Scientist: The target is the radical SAM core domain of the ribosomal protein uS12 methylthiotransferase RimO from Chloroflexus aurantiacus: THQTPSAYLKISDGCNLRCAFCTIPSFKGDMRSKPVGAVLAEAQELVAGGVREIVLVAQHLTDYGRDLGLKDGLATLLAELCQVTPPETWIRLMYAYPHGISERLITTMASYPQICHYLDMPLQHAHPATLRRMRRPPDTDRTLRIIAELRAAMPDIAIRSTFIVGYPGETTAEFHALLEFLQTAQLDRVGAFRYSREPGTPAAELPDQVRPQVIERRWHELMRLQQTISYT

The starting nanobody, numbered sequentially, is: QVQLQESGGGLVQAGGSLRLSCAASGFTFSRSNPGWYRQAPGKEREFVAWIYRGGTASYADSVKGRFTISRDNAKNTVYLQMNSLKPEDTAVYYCARAVAGESHPIFYWGQGTQVTVSS

This is the structural model for those sequences.
């Protein structure tokens, strides 16, 4: 049949990091990983039930196993999953934190045909000042190096990201830096959200809210640029 | 163009041994993940053994302990050593290569070689 039976497989809950944009520890607590054996057993049950696509999900996917004392826990988990699933089953990673992508994870992704050459890395913005206001790591150069390492290992990898246009304080120069980043990074797929003020959030209290018509213009400009990049 | 050429099939008595070879061309073999599937008459093609680029092997439960997959990157060849053969191992054996894709693995198949195990 055309339809591919697909299932989400949650590998951890919560988050250990106290980054400026993360409220998860206050709701779900510190990260708790499922033991490797439990994840493998669940995957085998899914395959026995006819699942062909396993989508790994977690709030902080690349940090999996840290609470279990595993160095590079996600890479270890992936290698073991590939050993217990048939070669025609595939594994998709969702919502990878870019600065959590290790050399060993990259090597592991390149070594097993079940691991999709696909990665969703929500970056949100690319200008360091904008990222600091979002309370996200501002090291865009490191992000570009990670993208280059992924492509060196897997030249056909598709990299998707998401961005917010019109975040409070976003200047014309900050927006143009985002466009320049997109030209440099050559991301395969980009989703873009227009910032929407939500009363009660820290962002809603920031000065220099961007006017809605400016947000709309910037959003269209970004999507037009990305359409050109994706076409080539 | 990718080519996978199997050899080494034939007729063998139950309890016997056979070694299959698969010569590969048209791609970088050392970075590939080749393996073996088989198809018995009236049955669907089934996984037998796989060897990943790092050398780790995986086996179907029905052949564990009896079959060994190996690779020789200098000769662009993957091997399947089949010991303690049983009549139920009778099938056409296909060499296969899997390439990761954005959506799903893409498989390339050889022509197949017949293995017949007599009782």
């Amino acid at each position: 049949t055309h339809q591919t039976p697909s299932a989400y497989l949650k590998i951890s809950d919560g988050c250990n990091l106290r980054c400026a944009f993360c409220t998860i520890p206050s709701f779900k607590g510190d990260m708790r990983s499922k033991p490797v054996g439990a994840v493998l057993a669940e995957a085998q049950e899914l395959v026995a039930g006819g699942v062909r696509e396993i989508v790994l999900v977690a709030q902080h996917l690349t940090d999996y196993g840290r609470d279990l004392g595993l160095k590079d826990g996600l890479a270890t988990l992936l290698a073991e999953l590939c050993q217990v699933t048939p070669p025609e089953t595939w594994i998709r990673l969702m919502y990878a934190y870019p600065h959590g992508i290790s050399e060993r994870l990259i090597t592991t992704m390149a070594s097993y045909p079940q691991i999709c050459h696909y990665l969703d890395m929500p970056l949100q913005h690319a200008h360091p000042a904008t990222l600091r206001r979002m309370r996200r790591p501002p090291d865009t150069d490191r992000t570009l190096r990670i993208i280059a390492e992924l492509r060196a290992a897997m030249p056909d990898i598709a990299i998707r990201s998401t961005f917010i246009v019109g975040y409070p304080g976003e200047t014309t120069a900050e927006f143009h830096a985002l466009l320049e980043f997109l030209q440099t990074a050559q991301l395969d797929r980009v989703g873009a959200f227009r910032y929407s003020r939500e009363p009660g959030t820290p962002a809603a209290e920031l000065p220099d809210q961007v006017r809605p018509q400016v947000i709309e213009r910037r959003w269209h400009e970004l999507m037009r640029l990305q359409q050109t990049i994706s076409y080539t | 163009q990718v080519q996978l050429q199997e050899s080494g099939g034939g007729l063998v008595q139950a309890g016997g041994s056979l070694r299959l070879s698969c010569a590969a061309s048209g791609f970088t073999f050392s970075r590939s993940n080749p393996g073996w599937y088989r198809q018995a008459p009236g049955k669907e093609r089934e996984f037998v053994a796989w060897i990943y680029r790092g050398g780790t092997a995986s086996y179907a439960d029905s052949v564990k302990g009896r079959f060994t997959i190996s690779r020789d990157n200098a000769k662009n060849t993957v091997y399947l050593q089949m010991n303690s053969l049983k009549p139920e191992d009778t099938a056409v054996y296909y060499c296969a290569r899997a390439v990761a894709g954005e959506s799903h693995p893409i498989f390339y198949w050889g022509q197949g070689t017949q293995v017949t195990v007599s009782s």

Colleague: All structures and binding effects here are computed, and none has been checked by experiment.

Scientist: What does Pro105→Arg do in the binder's CDR3, where proline rests against target Trp90?

Colleague: Predicted binding is sharply reduced, with no reliable pose. A compact, rigid ring probably suits that aromatic surface better than a long, charged chain.

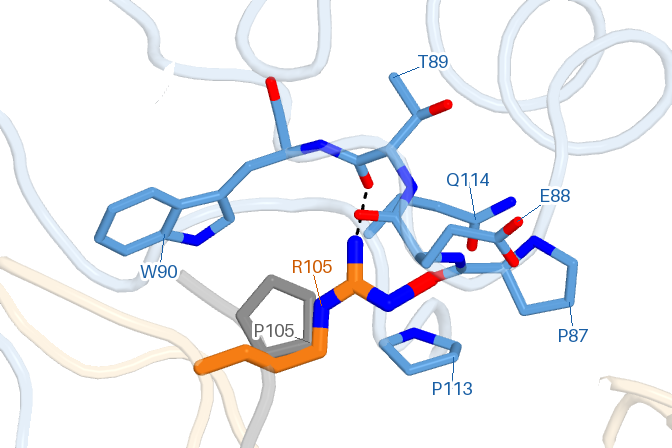
Pro105→Arg near target Trp90 and Pro113, with the old side chain gray, the new one orange and target residues blue. Each close-up shows one of several predicted models, with close polar atoms joined by dashes; the description keeps to bonds found in a majority of the models.

Scientist: And Tyr52→Trp in CDR2? Tyrosine lies against target Tyr112, Pro113 and Gln114, hydrogen-bonding to Gln114 and the Cys82 backbone.

Colleague: This mutant comes out behind in the prediction, and its placement is uncertain. Tryptophan is bulkier and lacks the hydroxyl, so it may be unable to bridge those residues.

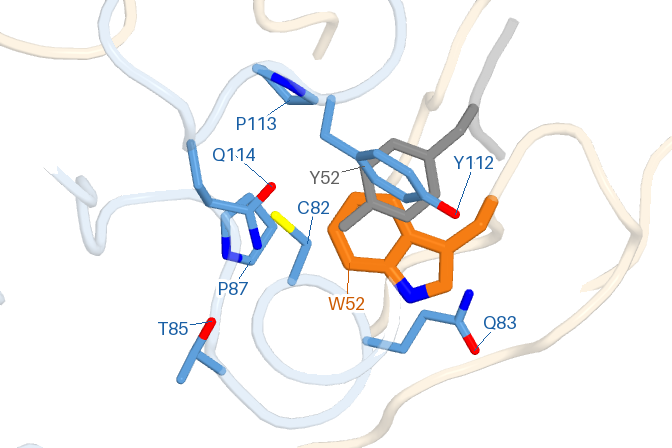
Tyr52→Trp with target Cys82, Tyr112, Pro113 and Gln114.

Scientist: What about Ala100→His with Gly101→Asn in CDR3? Alanine touches target Pro113 and His117, while glycine pairs backbone to backbone with His117.

Colleague: Predicted binding is greatly reduced, and no convincing complex forms. This stretch may need small residues, though the pair doesn't separate their effects.

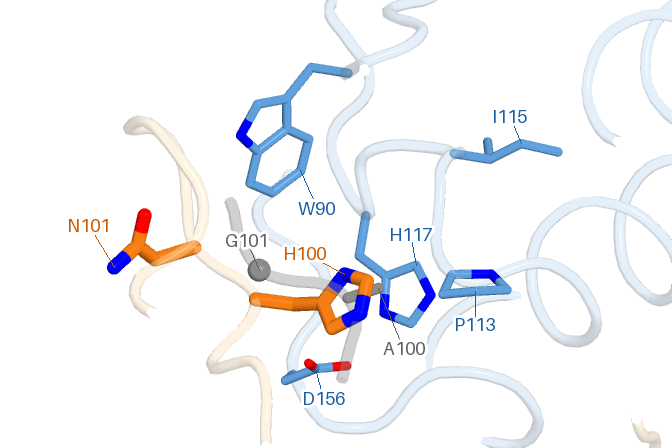
Ala100→His and Gly101→Asn with target Pro113, His117 and Asp156.

Scientist: Suppose Tyr52→Trp comes with Ser103→Thr, at a CDR3 position whose backbone hydrogen-bonds to target Trp90?

Colleague: The prediction puts it behind the parent, without a trustworthy pose. Tryptophan alone does likewise, so threonine offers no evident rescue.

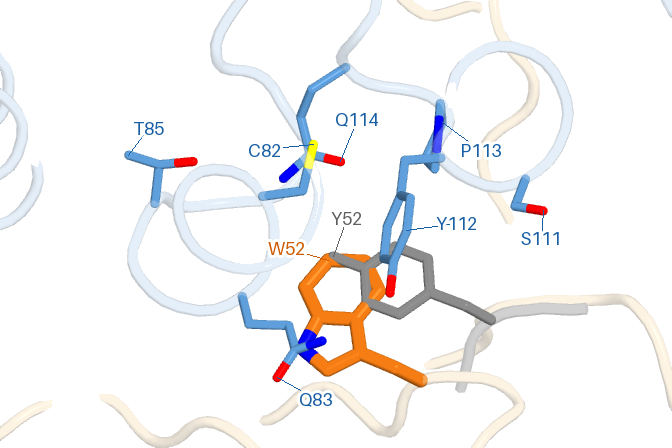
Tyr52→Trp in the double mutant, near target Cys82, Tyr112 and Gln114.

Scientist: How does Gly101→Val fare alone, at the backbone contact with target His117?

Colleague: It falls far behind in the prediction, and its contacts can't be assigned. Glycine may permit a loop shape that branched valine resists.

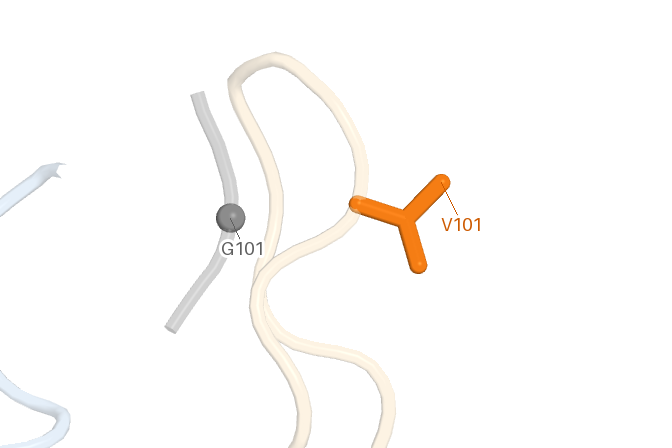
Gly101→Val laid onto the parent's pose, with no target residue close enough to draw.

Scientist: And Tyr52→Leu, where the binder bridges target Cys82 and Gln114?

Colleague: Predicted binding is heavily reduced, leaving the pose unresolved. Leucine loses both ring and hydroxyl and does worse than tryptophan, suggesting that aromatic packing matters.

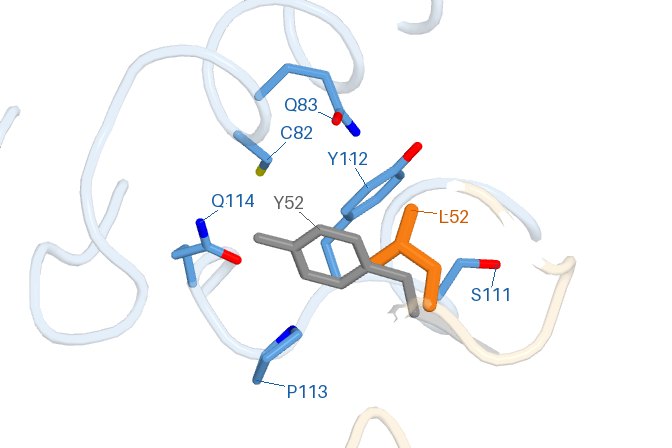
Tyr52→Leu laid onto the parent's pose, near target Cys82, Pro113 and Gln114.

Scientist: Binder Phe107, in CDR3, covers target Pro87 and Glu88. What follows from Phe107→Gly?

Colleague: A large reduction in predicted binding, with no dependable docking. Removing the ring probably uncovers that patch and loosens CDR3.

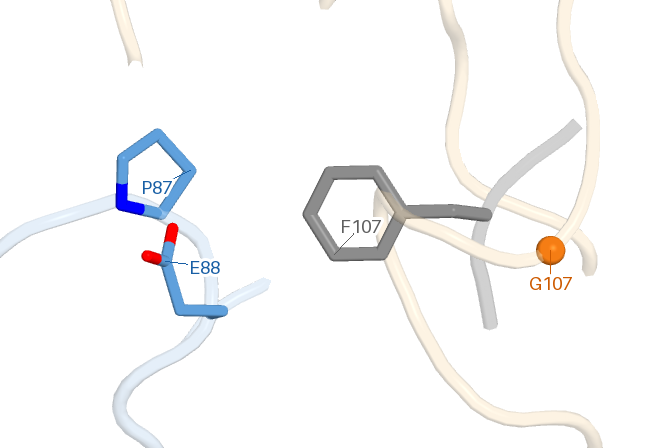
Phe107→Gly laid onto the parent's pose beside target Pro87 and Glu88.

Scientist: And Phe107→Leu, against the same patch?

Colleague: It also lands far behind in the prediction, with no settled pose. Hydrophobicity alone seems insufficient; target Pro87 may favor a flat aromatic face.

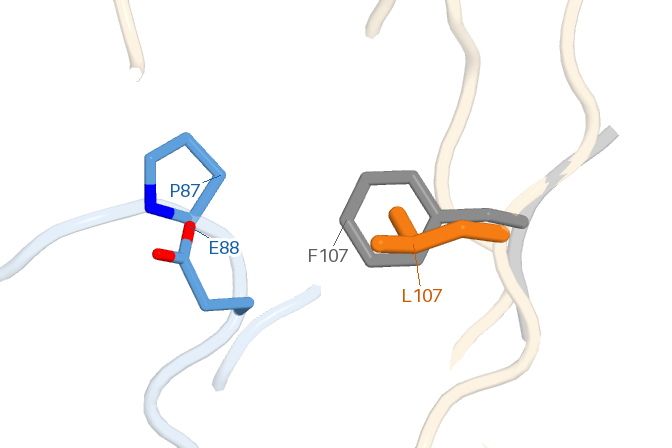
Phe107→Leu beside target Pro87 and Glu88.

Scientist: What about Ala57→Ile in CDR2, where alanine makes no consistent target contact?

Colleague: Predicted binding is improved, and this mutant becomes the parent. Isoleucine makes no consistent contact either, so its contacts don't explain the gain.

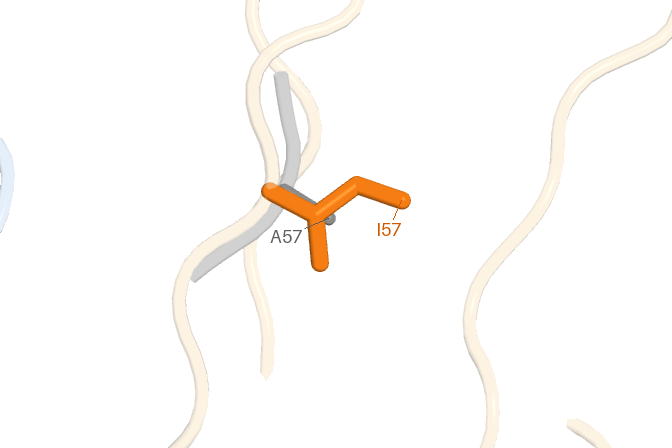
Ala57→Ile, with no target residue near enough to show.

Scientist: Next, Asn33→Thr in CDR1 with Ser103→Thr. Asparagine touches target Pro113, and in this parent serine hydrogen-bonds to target Arg92.

Colleague: Together they reduce predicted binding. Thr33 still meets Pro113, and Thr103's backbone bonds to target Trp90 and Arg92. However, binder Ser58 loses its bond to the target's Gln83 backbone, while binder Pro105 and Phe107 leave target Pro113 and Pro87, respectively. The added branching may shift the wider fit, but neither change is isolated.

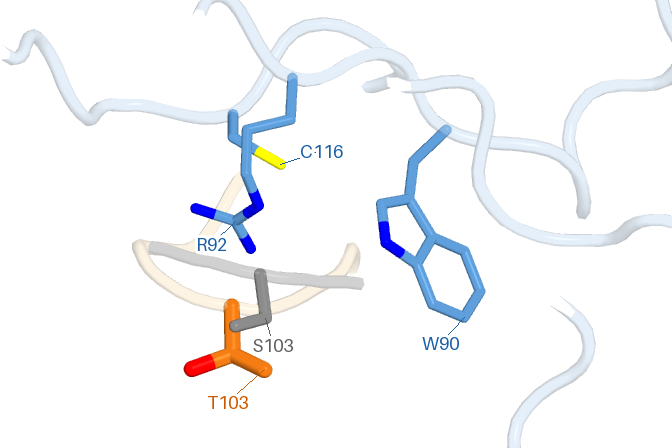
Ser103→Thr with target Trp90, Arg92 and Cys116.

Scientist: What does Asn33→Leu do at that contact with target Pro113?

Colleague: The mutant comes out far behind in the prediction and cannot be placed reliably. Given the milder loss in the threonine mutant, this site may prefer a compact polar residue.

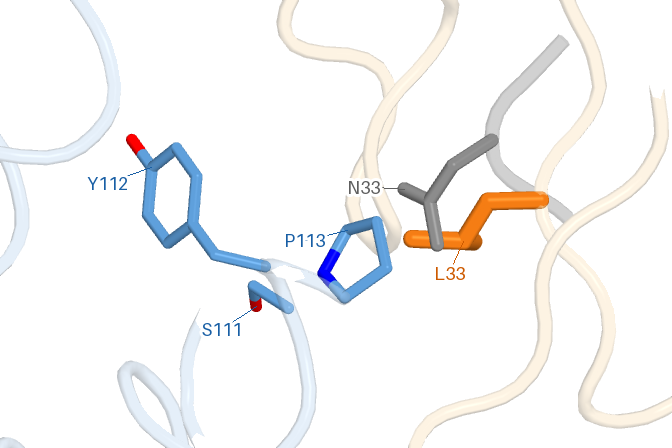
Asn33→Leu near target Ser111, Tyr112 and Pro113.

Scientist: And Ala100→Ser, where the binder's methyl group meets target Pro113 and His117?

Colleague: Predicted binding is reduced. Serine keeps both contacts and adds a hydrogen bond to the Pro113 backbone, which perhaps fails to repay the cost of stripping water from its hydroxyl.

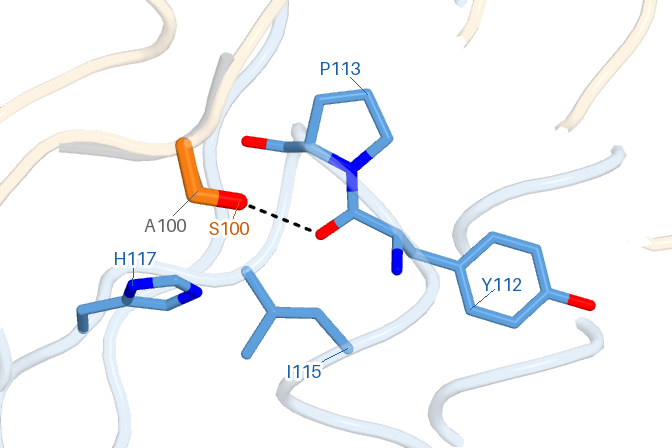
Ala100→Ser with target Pro113 and His117.

Scientist: Binder His104, in CDR3, leans on target Trp90. How does His104→Arg compare?

Colleague: It comes out ahead in the prediction and is carried forward. Arginine still lies against Trp90, and its positive charge may interact favorably with the aromatic ring.

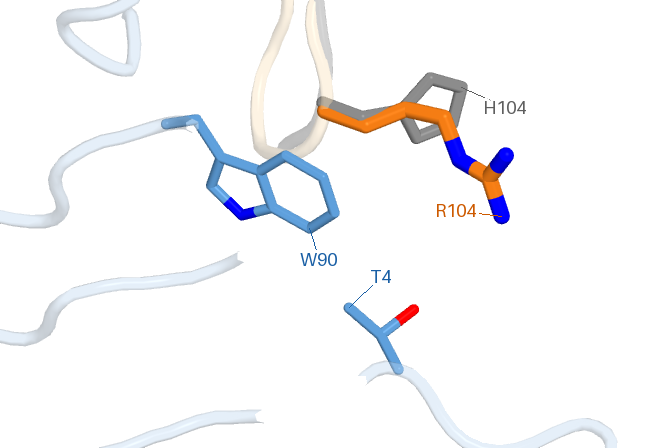
His104→Arg with target Trp90 and Thr4.

Scientist: Consider Pro34→Met in CDR1 with Thr56→Asn in CDR2. Proline has no regular target contact, and threonine rests against target Gln83.

Colleague: Predicted binding is improved, so both join the parent. Met34 has no regular contact either, and Asn56 only grazes target Gln83 and Tyr112. Elsewhere, binder Asn33 gains a hydrogen bond to the target's Ser111 backbone, the binder's Ile57 backbone bonds to Gln83, and binder Pro105 reaches target Glu88. The loops may settle differently, though neither change can take sole credit.

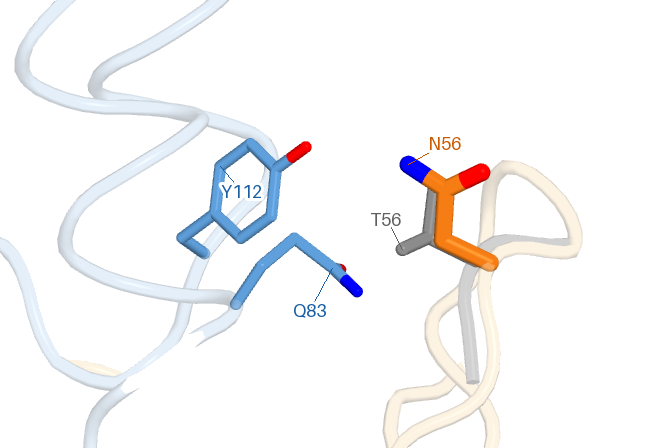
Thr56→Asn with target Gln83 and Tyr112.

Scientist: What about Asn56→Ser, at that glancing contact with target Gln83 and Tyr112?

Colleague: Predicted binding is essentially unchanged, so the parent keeps asparagine. Serine hydrogen-bonds to Gln83, perhaps merely replacing a bond to water.

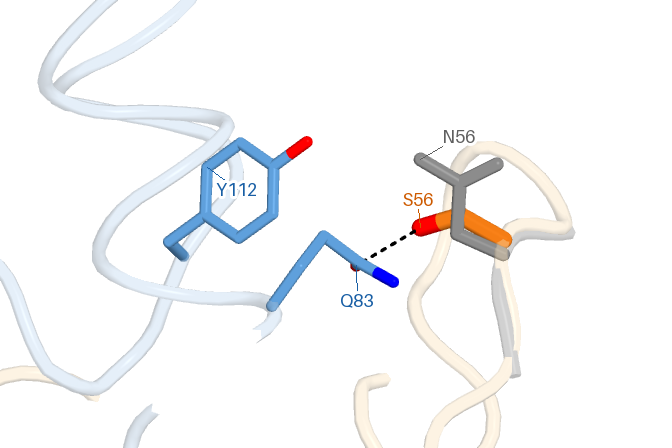
Asn56→Ser with target Gln83 and Tyr112.

Scientist: Which design leads overall?

Colleague: The one carrying Pro34→Met, Thr56→Asn, Ala57→Ile and His104→Arg, far ahead of the start in the prediction: QVQLQESGGGLVQAGGSLRLSCAASGFTFSRSNMGWYRQAPGKEREFVAWIYRGGNISYADSVKGRFTISRDNAKNTVYLQMNSLKPEDTAVYYCARAVAGESRPIFYWGQGTQVTVSS

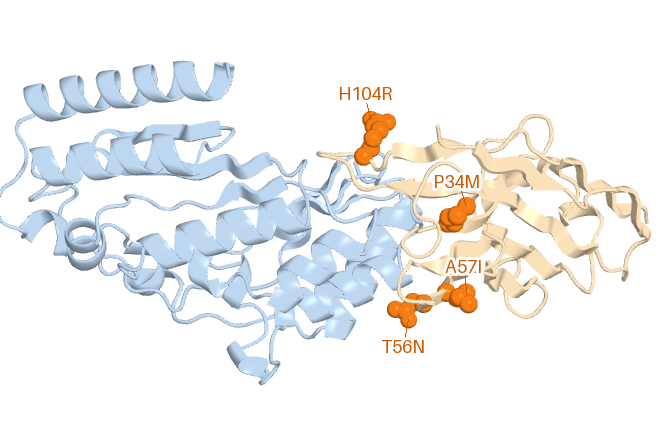
The final complex, with the target pale blue, the binder pale orange and side chains that differ from the start as orange spheres.

Scientist: So what does this target want from a binder?

Colleague: The predictions favor aromatic rings against its loops: binder Tyr52 at target Pro113 and Gln114, and binder Phe107 at target Pro87 and Glu88. Binder Tyr37, Phe47 and Trp50 also meet that second patch, though no mutant probes them. At target Trp90, the favored partners are binder Pro105 and Arg104. Near target Pro113 and His117, they are the binder's small Ala100 and Gly101 and polar Asn33.

The models also favor keeping binder Ile57, and Met34 with asparagine or serine at 56, despite little side-chain contact. They argue against bulk at 100 and 101, leucine at 33, arginine at 105, replacing Tyr52 or Phe107, and assuming that an extra hydrogen bond is a gain.